Researcher: This site asks a binder to cover exposed hydrophobic side chains while accommodating the acidic ones beside them. The target is a HicB-like antitoxin protein from Sphingomonadaceae, and the binder is an antibody Fv.

Target: MTHYIGVVHKDADSSYGIAFPDLPGCFSAGESLAELERNAIEALELFLDGEDVEAFPASDMTDIRAGLPEDDQGAMLMAVPFVRSGGRTVRVNFTVDAATLAAIDAAAKRRKLSRSAFLVSAAHNEMSGAH

Starting design: VH: QVQLQESGPGLVKPSETLSLTCSVSGGSFRKYRFTWIRQPPGKGLEWVGYISSNGVAIYNPSLKSRITISVAPSKNHFSLELTSMTAADTAVYYCARGDMRGENGDNYWGQGTLVTVSS VL: DIVMTQSPVSLPVTPGEPASISCNSSQSLDGLSGTILLDWYLQKPGQSPKLMIYLVSKRAFGVPDRFSGSGSGTDFTLKISRVEAEDVGVYYCMQMSHPPFTFGPGTRVDIK

This is the structural model for those sequences.
Amino acid sequence: MTHYIGVVHKDADSSYGIAFPDLPGCFSAGESLAELERNAIEALELFLDGEDVEAFPASDMTDIRAGLPEDDQGAMLMAVPFVRSGGRTVRVNFTVDAATLAAIDAAAKRRKLSRSAFLVSAAHNEMSGAH
Amino acid sequence: QVQLQESGPGLVKPSETLSLTCSVSGGSFRKYRFTWIRQPPGKGLEWVGYISSNGVAIYNPSLKSRITISVAPSKNHFSLELTSMTAADTAVYYCARGDMRGENGDNYWGQGTLVTVSS
Amino acid sequence: DIVMTQSPVSLPVTPGEPASISCNSSQSLDGLSGTILLDWYLQKPGQSPKLMIYLVSKRAFGVPDRFSGSGSGTDFTLKISRVEAEDVGVYYCMQMSHPPFTFGPGTRVDIK
């Protein structure tokens, strides 16, 4: 998992901004650090969608700090993961008993989701520890 | 062909909220930034802010507390709300679409709409 | 904020002659990658701005090869090798390296 180093700036009105020296033109913002981090992850996904990550090598935090202008030397740095969630769709197969499949489909229907969308959402929740 | 068109009121009373919509036809919303720029009559250009297709906006700090930019990709629209209007906000307002990375020169502007703040 | 300046403010030109416009930034626009997000726009009378040059030196689609851009750091130049009547208007440089994105004040190009 590649991490890009973001340089964090804070306005007097308490909004946060982030810029990525390794990704010129990639910016994000948030009203809190937690929101900033979530939005920054999505900004990386949009910026790098359809790109070869090797075309945008990620610098170490020490290299980013050394390269900052004097005015930015006190800035907070954030290591933001690049998550390729928009990668190509692949077909997968699994085996499950019929009663369990019916329960999965009923749950998906209640949320107005396809079987695939429900399963992907449930897997994401389990991986993040949401129960 | 990508085309952008601003719409909204041409006259706004002081202290009221400006609401503008930009319709985008003939183009995609993914991997683009959607920008508002304004130009006071006889003066230069000022960047107001942009929004990406995922709904994250970056604002000019001089306007930050008064701006909201939104995007509705399913409707091919993005919008600007600017609160607490004063005479200093009188300008031609442009919407634009540009490439997120700036690497392929993809940039389209609307024709602009004059907004006058007058009692 | 990065302050952008331009010179000259007004540039009267003779058709067929070269023209040169300078743009200066208050701090370096160089990035670690070497990519510089500096654009040039032309606003013809009564029209919205149109992108002419991006990434310092790349011509936008449909822009004639008589337009060229150059520069690095804080100093950037737009050149027109042979000015034509259709080139009249106000030229703006714009940086997109650091929000807020900022424009130069403009250079008015007119035919003498």
């Amino acid at each position: 998992m590649t991490h890009y180093i973001g340089v964090v700036h804070k306005d007097a009105d308490s909004s946060y901004g982030i810029a990525f020296p390794d990704l010129p033109g990639c910016f994000s913002a948030g009203e809190s650090l937690a929101e900033l981090e979530r939005n920054a992850i999505e900004a990386l996904e949009l910026f790098l969608d359809g790109e070869d990550v090797e075309a945008f090598p990620a610098s170490d935090m020490t290299d980013i700090r050394a390269g900052l202008p004097e005015d930015d030397q006190g800035a907070m740095l954030m290591a933001v993961p690049f998550v390729r969630s928009g990668g190509r769709t692949v077909r997968v197969n699994f085996t499950v008993d019929a009663a369990t499949l019916a329960a999965i489909d009923a749950a998906a229907k209640r949320r107005k989701l396809s079987r695939s969308a429900f399963l992907v959402s449930a897997a994401h929740n389990e991986m993040s520890g949401a129960h | 062909q990508v085309q952008l068109q601003e719409s909204g009121p041409g006259l706004v009373k002081p202290s009221e909220t400006l609401s503008l919509t930009c319709s985008v036809s003939g183009g995609s919303f993914r991997k683009y930034r959607f920008t508002w720029i304004r130009q006071p009559p006889g003066k230069g250009l000022e960047w107001v802010g942009y929004i990406s297709s995922n709904g994250v906006a970056i604002y000019n700090p001089s306007l930050k507390s008064r701006i909201t930019i939104s995007v509705a990709p399913s409707k091919n629209h993005f919008s600007l709300e600017l609160t607490s209007m004063t005479a200093a906000d009188t300008a031609v307002y442009y919407c634009a679409r540009g490439d997120m990375r700036g690497e392929n020169g993809d940039n389209y502007w609307g024709q602009g709409t004059l907004v006058t703040v007058s009692s | 904020d990065i302050v952008m300046t331009q010179s000259p403010v007004s540039l009267p030109v003779t058709p067929g002659e070269p023209a040169s416009i300078s743009c200066n930034s208050s701090q370096s626009l160089d990035g670690l990658s070497g990519t510089i997000l500096l654009d040039w726009y032309l606003q013809k009378p009564g029209q919205s701005p149109k992108l002419m040059i991006y990434l310092v030196s790349k011509r936008a689609f449909g822009v004639p090869d008589r337009f060229s851009g150059s520069g690095s750091g804080t100093d950037f130049t737009l050149k027109i090798s042979r000015v034509e009547a259709e080139d009249v208007g106000v030229y703006y440089c714009m940086q997109m390296s650091h929000p807020p994105f900022t424009f130069g004040p403009g250079t008015r190009v007119d035919i003498k």

Modeller: All structures and outcomes here are computed, not measured. Numbering is sequential along each chain, with H: and L: marking the antibody's heavy and light chains and no prefix for the target. Initially, the heavy chain meets Phe27 on a strand and the helical stretch from Asn39 to Phe47, with salt bridges to Asp49 and Glu51 beyond. The light chain covers Phe27 and the loop prolines Pro21 and Pro24.

Researcher: How would you categorise the predicted effect of H:serine 52 to aspartate, in CDR-H2?

Modeller: Strongly affinity-reducing, in the prediction. The serine has no stable contact, and with aspartate the complex cannot be placed confidently. A carboxylate may be unwelcome near hydrophobic Leu46 and an already acidic surface. The starting design remains the current lead.

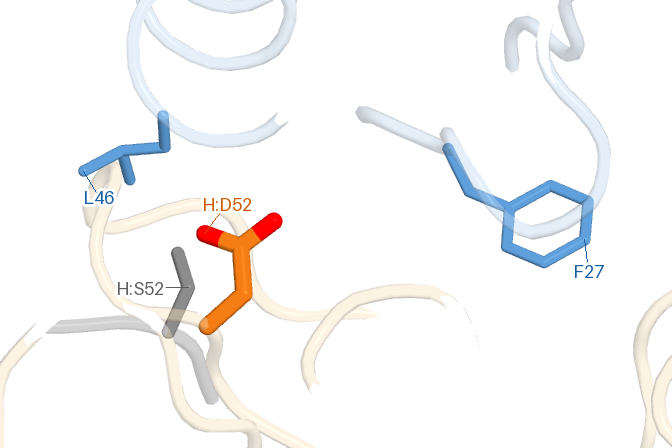
H:serine 52 to aspartate, overlaid on the earlier pose near Phe27 and Leu46, with the old side chain gray, the new orange and target residues blue. Only one of the repeated predictions is pictured each time, with dashes for its possible hydrogen bonds; the text follows the consensus of the predictions, so the two can differ.

Researcher: Is H:lysine 31 to arginine, in CDR-H1, likely to strengthen binding?

Modeller: Yes, that is the prediction. Arginine keeps lysine's packing and backbone hydrogen bond with Asp49 and adds a salt bridge to Glu51, perhaps because its broad guanidinium can serve both. Framework H:Lys64 also pairs with Asp11. The swap is kept.

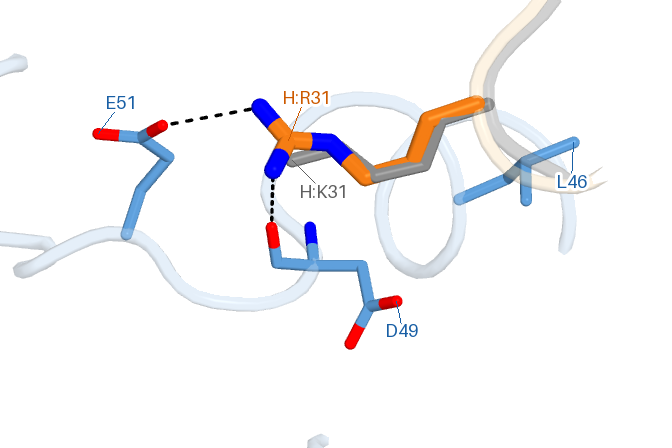
H:lysine 31 to arginine, with Leu46, Asp49 and Glu51.

Researcher: Does H:serine 52 to leucine reduce predicted affinity?

Modeller: No, it raises the predicted affinity. Leucine rests against Leu46, which serine only grazes, suggesting that this spot favors a hydrocarbon over aspartate's charge. H:Arg101 gains contact with Phe56, while the Asp11 salt bridge disappears. This becomes the current lead.

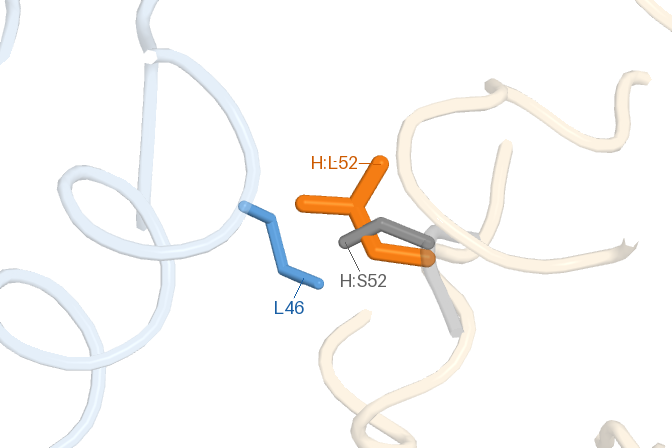
H:serine 52 to leucine beside Leu46, with the old binder overlaid on the new pose.

Researcher: Where do you place L:leucine 32 to phenylalanine, in CDR-L1, with L:proline 99 to methionine, in CDR-L3?

Modeller: The pair is predicted to enhance affinity. L:Leu32 touches only Pro21, whereas the broader ring also reaches Ser59, Asp63, Ile64 and Gly67. L:Met99 sits against Phe27, as proline does. The ring is a plausible cause, but the swaps come together, and both are carried forward.

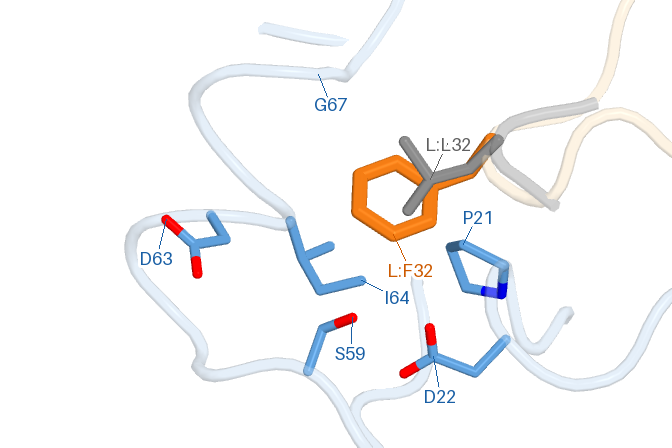
L:leucine 32 to phenylalanine, with Pro21, Ser59, Asp63, Ile64 and Gly67.

Researcher: Are H:valine 56 to isoleucine, L:phenylalanine 32 to histidine and L:leucine 37 to phenylalanine likely to tighten binding?

Modeller: No, they probably weaken it greatly. The smaller, more polar L:His32 retains only Pro21 and Ile64. In CDR-H2, H:Ile56 extends from Asn39 to Glu42 and Ala43, and in CDR-L1, L:Phe37 extends from Pro24 to Gly25. H:Arg30 leaves Leu46. Lost ring coverage or crowding could be responsible, and all three are dropped.

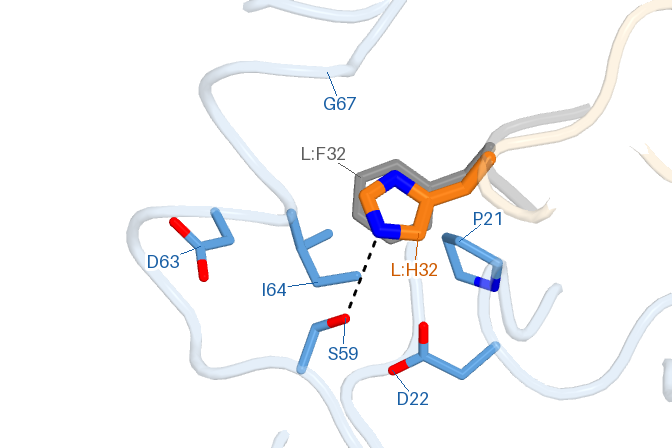
L:phenylalanine 32 to histidine, with Pro21, Ser59, Asp63, Ile64 and Gly67.

Researcher: Does L:phenylalanine 32 to leucine, with L:serine 33 to methionine, lower predicted affinity?

Modeller: Yes, the computed drop is large. Leucine falls back to Pro21 alone, methionine gives up serine's contact with Pro24, and H:Arg101 loses Phe56. CDR-L1 thus covers less of the target at both positions, so neither swap takes sole blame. The current lead stands.

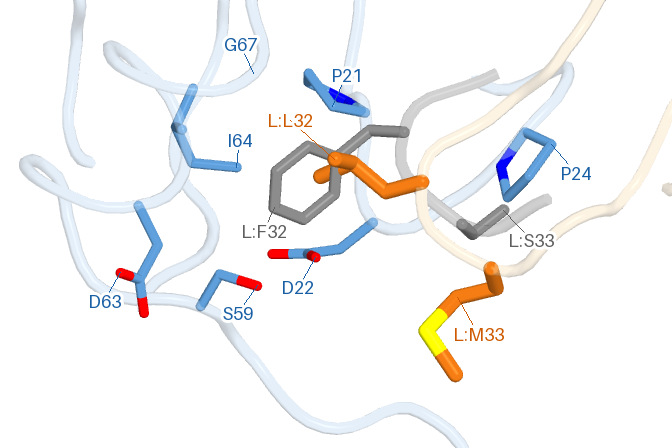
L:phenylalanine 32 to leucine and L:serine 33 to methionine, with Pro21, Pro24 and Ile64.

Researcher: Which category fits H:arginine 33 to lysine, in CDR-H1, with L:serine 33 to tyrosine?

Modeller: Affinity-reducing, as modelled. Lysine loses arginine's hydrogen bond to the Gly25 backbone. Tyrosine trades Pro24 for hydrogen bonds to Asp22 and Ser59, while L:Phe32 loses Ser59 and Asp63, so the neighboring rings may compete for space. Neither is kept.

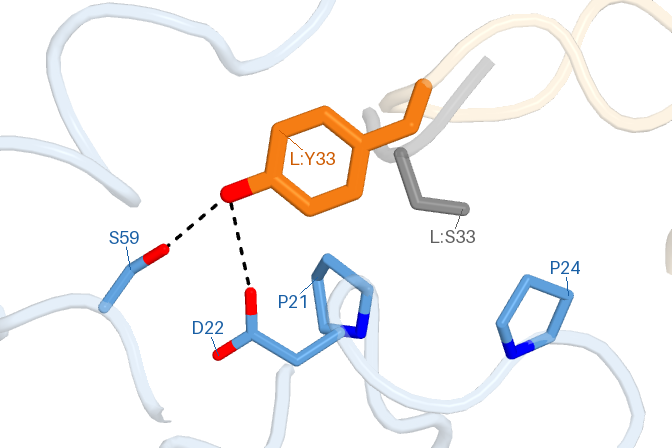
L:serine 33 to tyrosine, with Pro21, Asp22, Pro24 and Ser59.

Researcher: Should H:serine 53 to glycine, with L:leucine 37 to glycine, strengthen predicted binding?

Modeller: No, it probably weakens it. Removing these side chains ends a faint contact with Leu46 and most of the packing against Pro24. The binder shifts, gaining backbone hydrogen bonds to Phe27 and Asp49 but losing the H:Arg30 salt bridge to Asp49 and further Leu46 packing. Glycine's flexibility may loosen the loops. The current lead is unchanged.

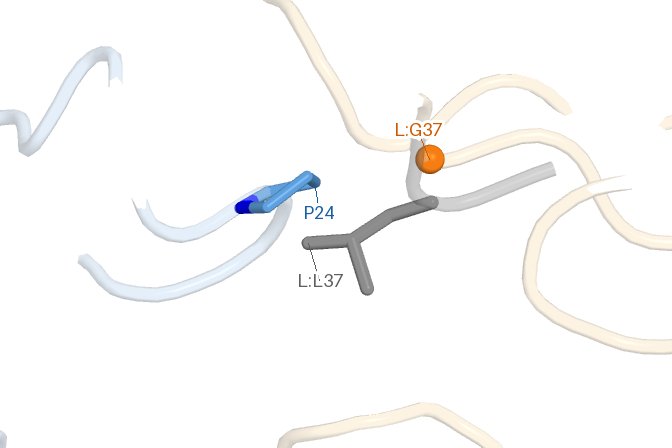
L:leucine 37 to glycine beside Pro24, with the old binder overlaid on the new pose.

Researcher: Does H:arginine 30 to tyrosine, in CDR-H1, cost predicted affinity?

Modeller: Yes, it is expected to reduce it. Arginine forms salt bridges with Glu45 and Asp49. Tyrosine keeps Leu46, hydrogen-bonds to Asp49 and reaches Ser121, His124 and Asn125, but it carries no charge. H:Asn54 also loses Glu42 and Leu46. The new contacts apparently fail to compensate, so arginine stays.

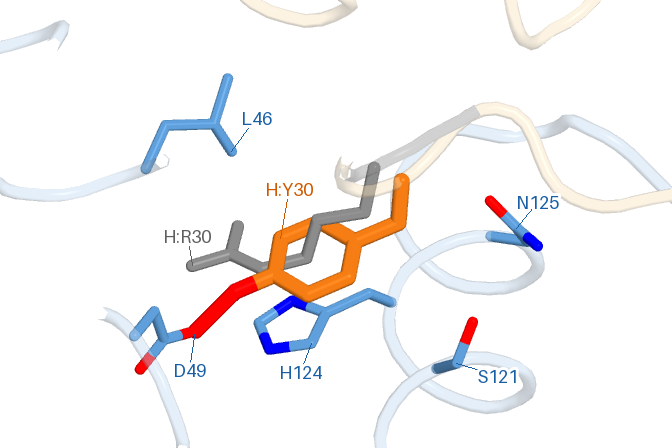
H:arginine 30 to tyrosine, overlaid on the new pose with Leu46, Asp49, Ser121, His124 and Asn125.

Researcher: How do you classify H:arginine 33 to tyrosine, H:glycine 55 to arginine and L:threonine 35 to lysine together?

Modeller: As affinity-enhancing in the prediction, though the contacts do not explain it. H:Tyr33 forfeits the Gly25 hydrogen bond, position 55 makes no lasting contact either way, and L:Lys35 only brushes Pro24, where threonine packs. Extra positive charge might suit this acidic site. All three enter the current lead, and the Gly25 bond looks dispensable.

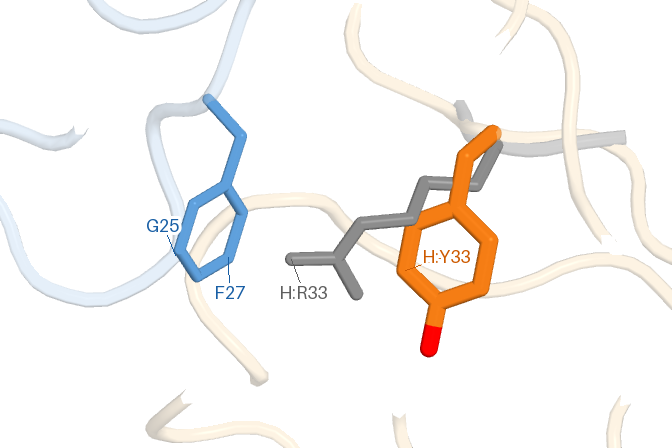
H:arginine 33 to tyrosine, with Gly25 and Phe27.

Researcher: Is H:valine 56 to isoleucine, with H:asparagine 104 to tyrosine in CDR-H3, likely to improve binding?

Modeller: No, it probably weakens it sharply. Isoleucine meets only Asn39, as valine does, and tyrosine skims Glu51 from a previously uninvolved position. H:Asn54 loses packing against Glu42, but such small changes hardly explain the drop. H:Ile56 again appears in a setback, though never alone. Both are discarded.

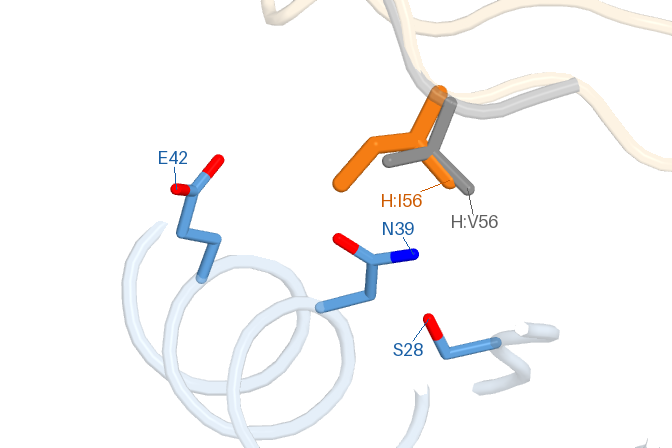
H:valine 56 to isoleucine, overlaid on the new pose with Ser28, Asn39 and Glu42.

Researcher: Does L:glycine 31 to phenylalanine, in CDR-L1, reduce predicted affinity?

Modeller: No, it leaves the prediction about where it is. The ring meets Pro21 and Pro24, where glycine contributes no contact, but neighboring residues already cover both prolines, so it may add little. The current lead keeps glycine.

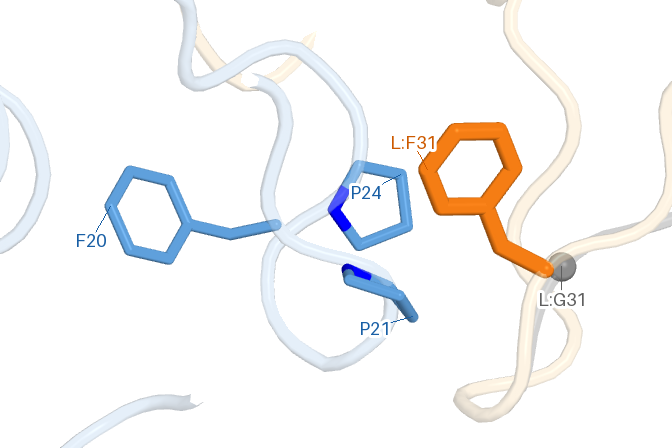
L:glycine 31 to phenylalanine, with Phe20, Pro21 and Pro24.

Researcher: How do you categorise L:glycine 31 to phenylalanine combined with L:leucine 37 to tyrosine?

Modeller: Strongly affinity-reducing, by prediction. L:Phe31 now touches Pro21 and Pro69. Tyrosine keeps leucine's Pro24 packing, adds Gly25 and hydrogen-bonds to the Pro24 backbone. Since L:Phe31 alone is neutral, tyrosine is implicated, at least in this pairing, perhaps because it is too bulky here. Neither is adopted.

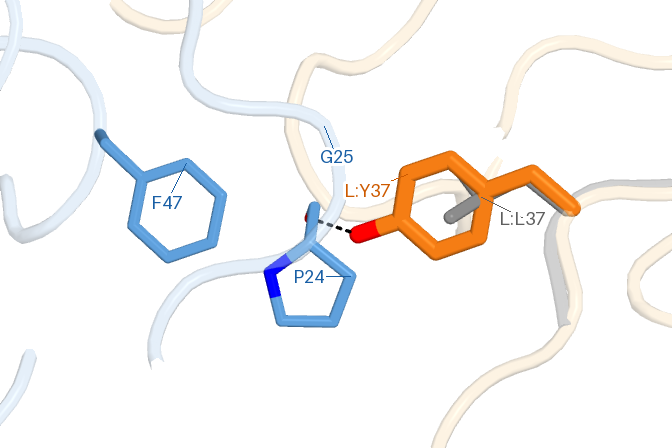
L:leucine 37 to tyrosine, overlaid on the new pose with Pro24, Gly25 and Phe47.

Researcher: Is H:arginine 31 to tyrosine, with L:leucine 37 to valine, likely to strengthen binding?

Modeller: No, it probably weakens it severely, and no reliable arrangement emerges. In the current lead, H:Arg31 lies only loosely against Leu46, Phe47, Asp49 and Glu51, while L:Leu37 packs against Pro24. Losing charge near the acids or shortening the leucine could each matter. Both are dropped.

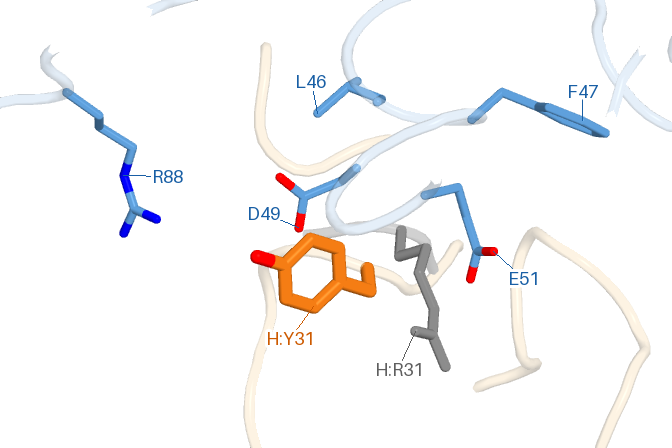
H:arginine 31 to tyrosine, overlaid on the earlier pose with Leu46, Phe47, Asp49, Glu51 and Arg88.

Researcher: Which design comes out best overall?

Modeller: The one carrying H:Arg31, H:Tyr33, H:Leu52, H:Arg55, L:Phe32, L:Lys35 and L:Met99. It is predicted to bind far better than the start, with a confidently modelled interface.

Final design: VH: QVQLQESGPGLVKPSETLSLTCSVSGGSFRRYYFTWIRQPPGKGLEWVGYILSNRVAIYNPSLKSRITISVAPSKNHFSLELTSMTAADTAVYYCARGDMRGENGDNYWGQGTLVTVSS VL: DIVMTQSPVSLPVTPGEPASISCNSSQSLDGFSGKILLDWYLQKPGQSPKLMIYLVSKRAFGVPDRFSGSGSGTDFTLKISRVEAEDVGVYYCMQMSHMPFTFGPGTRVDIK

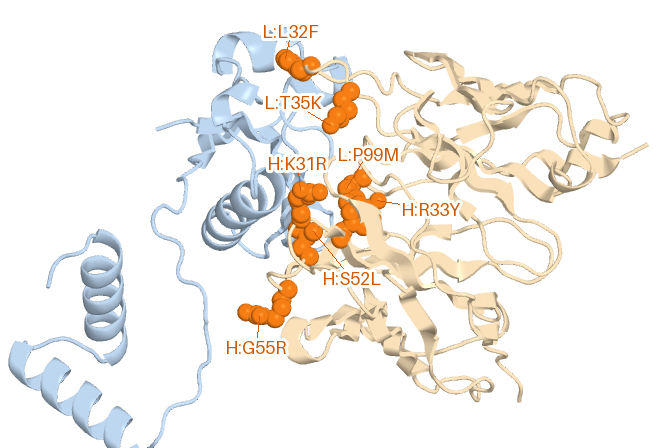
The final complex, with the target pale blue, the binder pale orange and side chains that differ from the start as orange spheres.

Researcher: What does this target want from a binder?

Modeller: The predictions favor hydrophobic cover bordered by positive charge. H:Leu52 and H:Met100 cover Leu46, while H:Ile58, L:Met99 and L:Phe101 cover Phe27. A nonpolar ring at L:32 spans Pro21, Ile64 and Gly67. H:Arg30 pairs with Asp49 and H:Arg101 with Glu51, with arginine also favored at H:31 and H:Asn54 hydrogen-bonding to Glu42.

They disfavor aspartate at H:52 and tyrosine at H:30. On evidence from combined swaps, they also favor leaving H:Val56 against Asn39, and L:Ser33 and L:Leu37 against Pro24, avoiding either larger or smaller replacements for that leucine. Extra contacts alone do not ensure better predicted binding, especially when they disturb existing ones.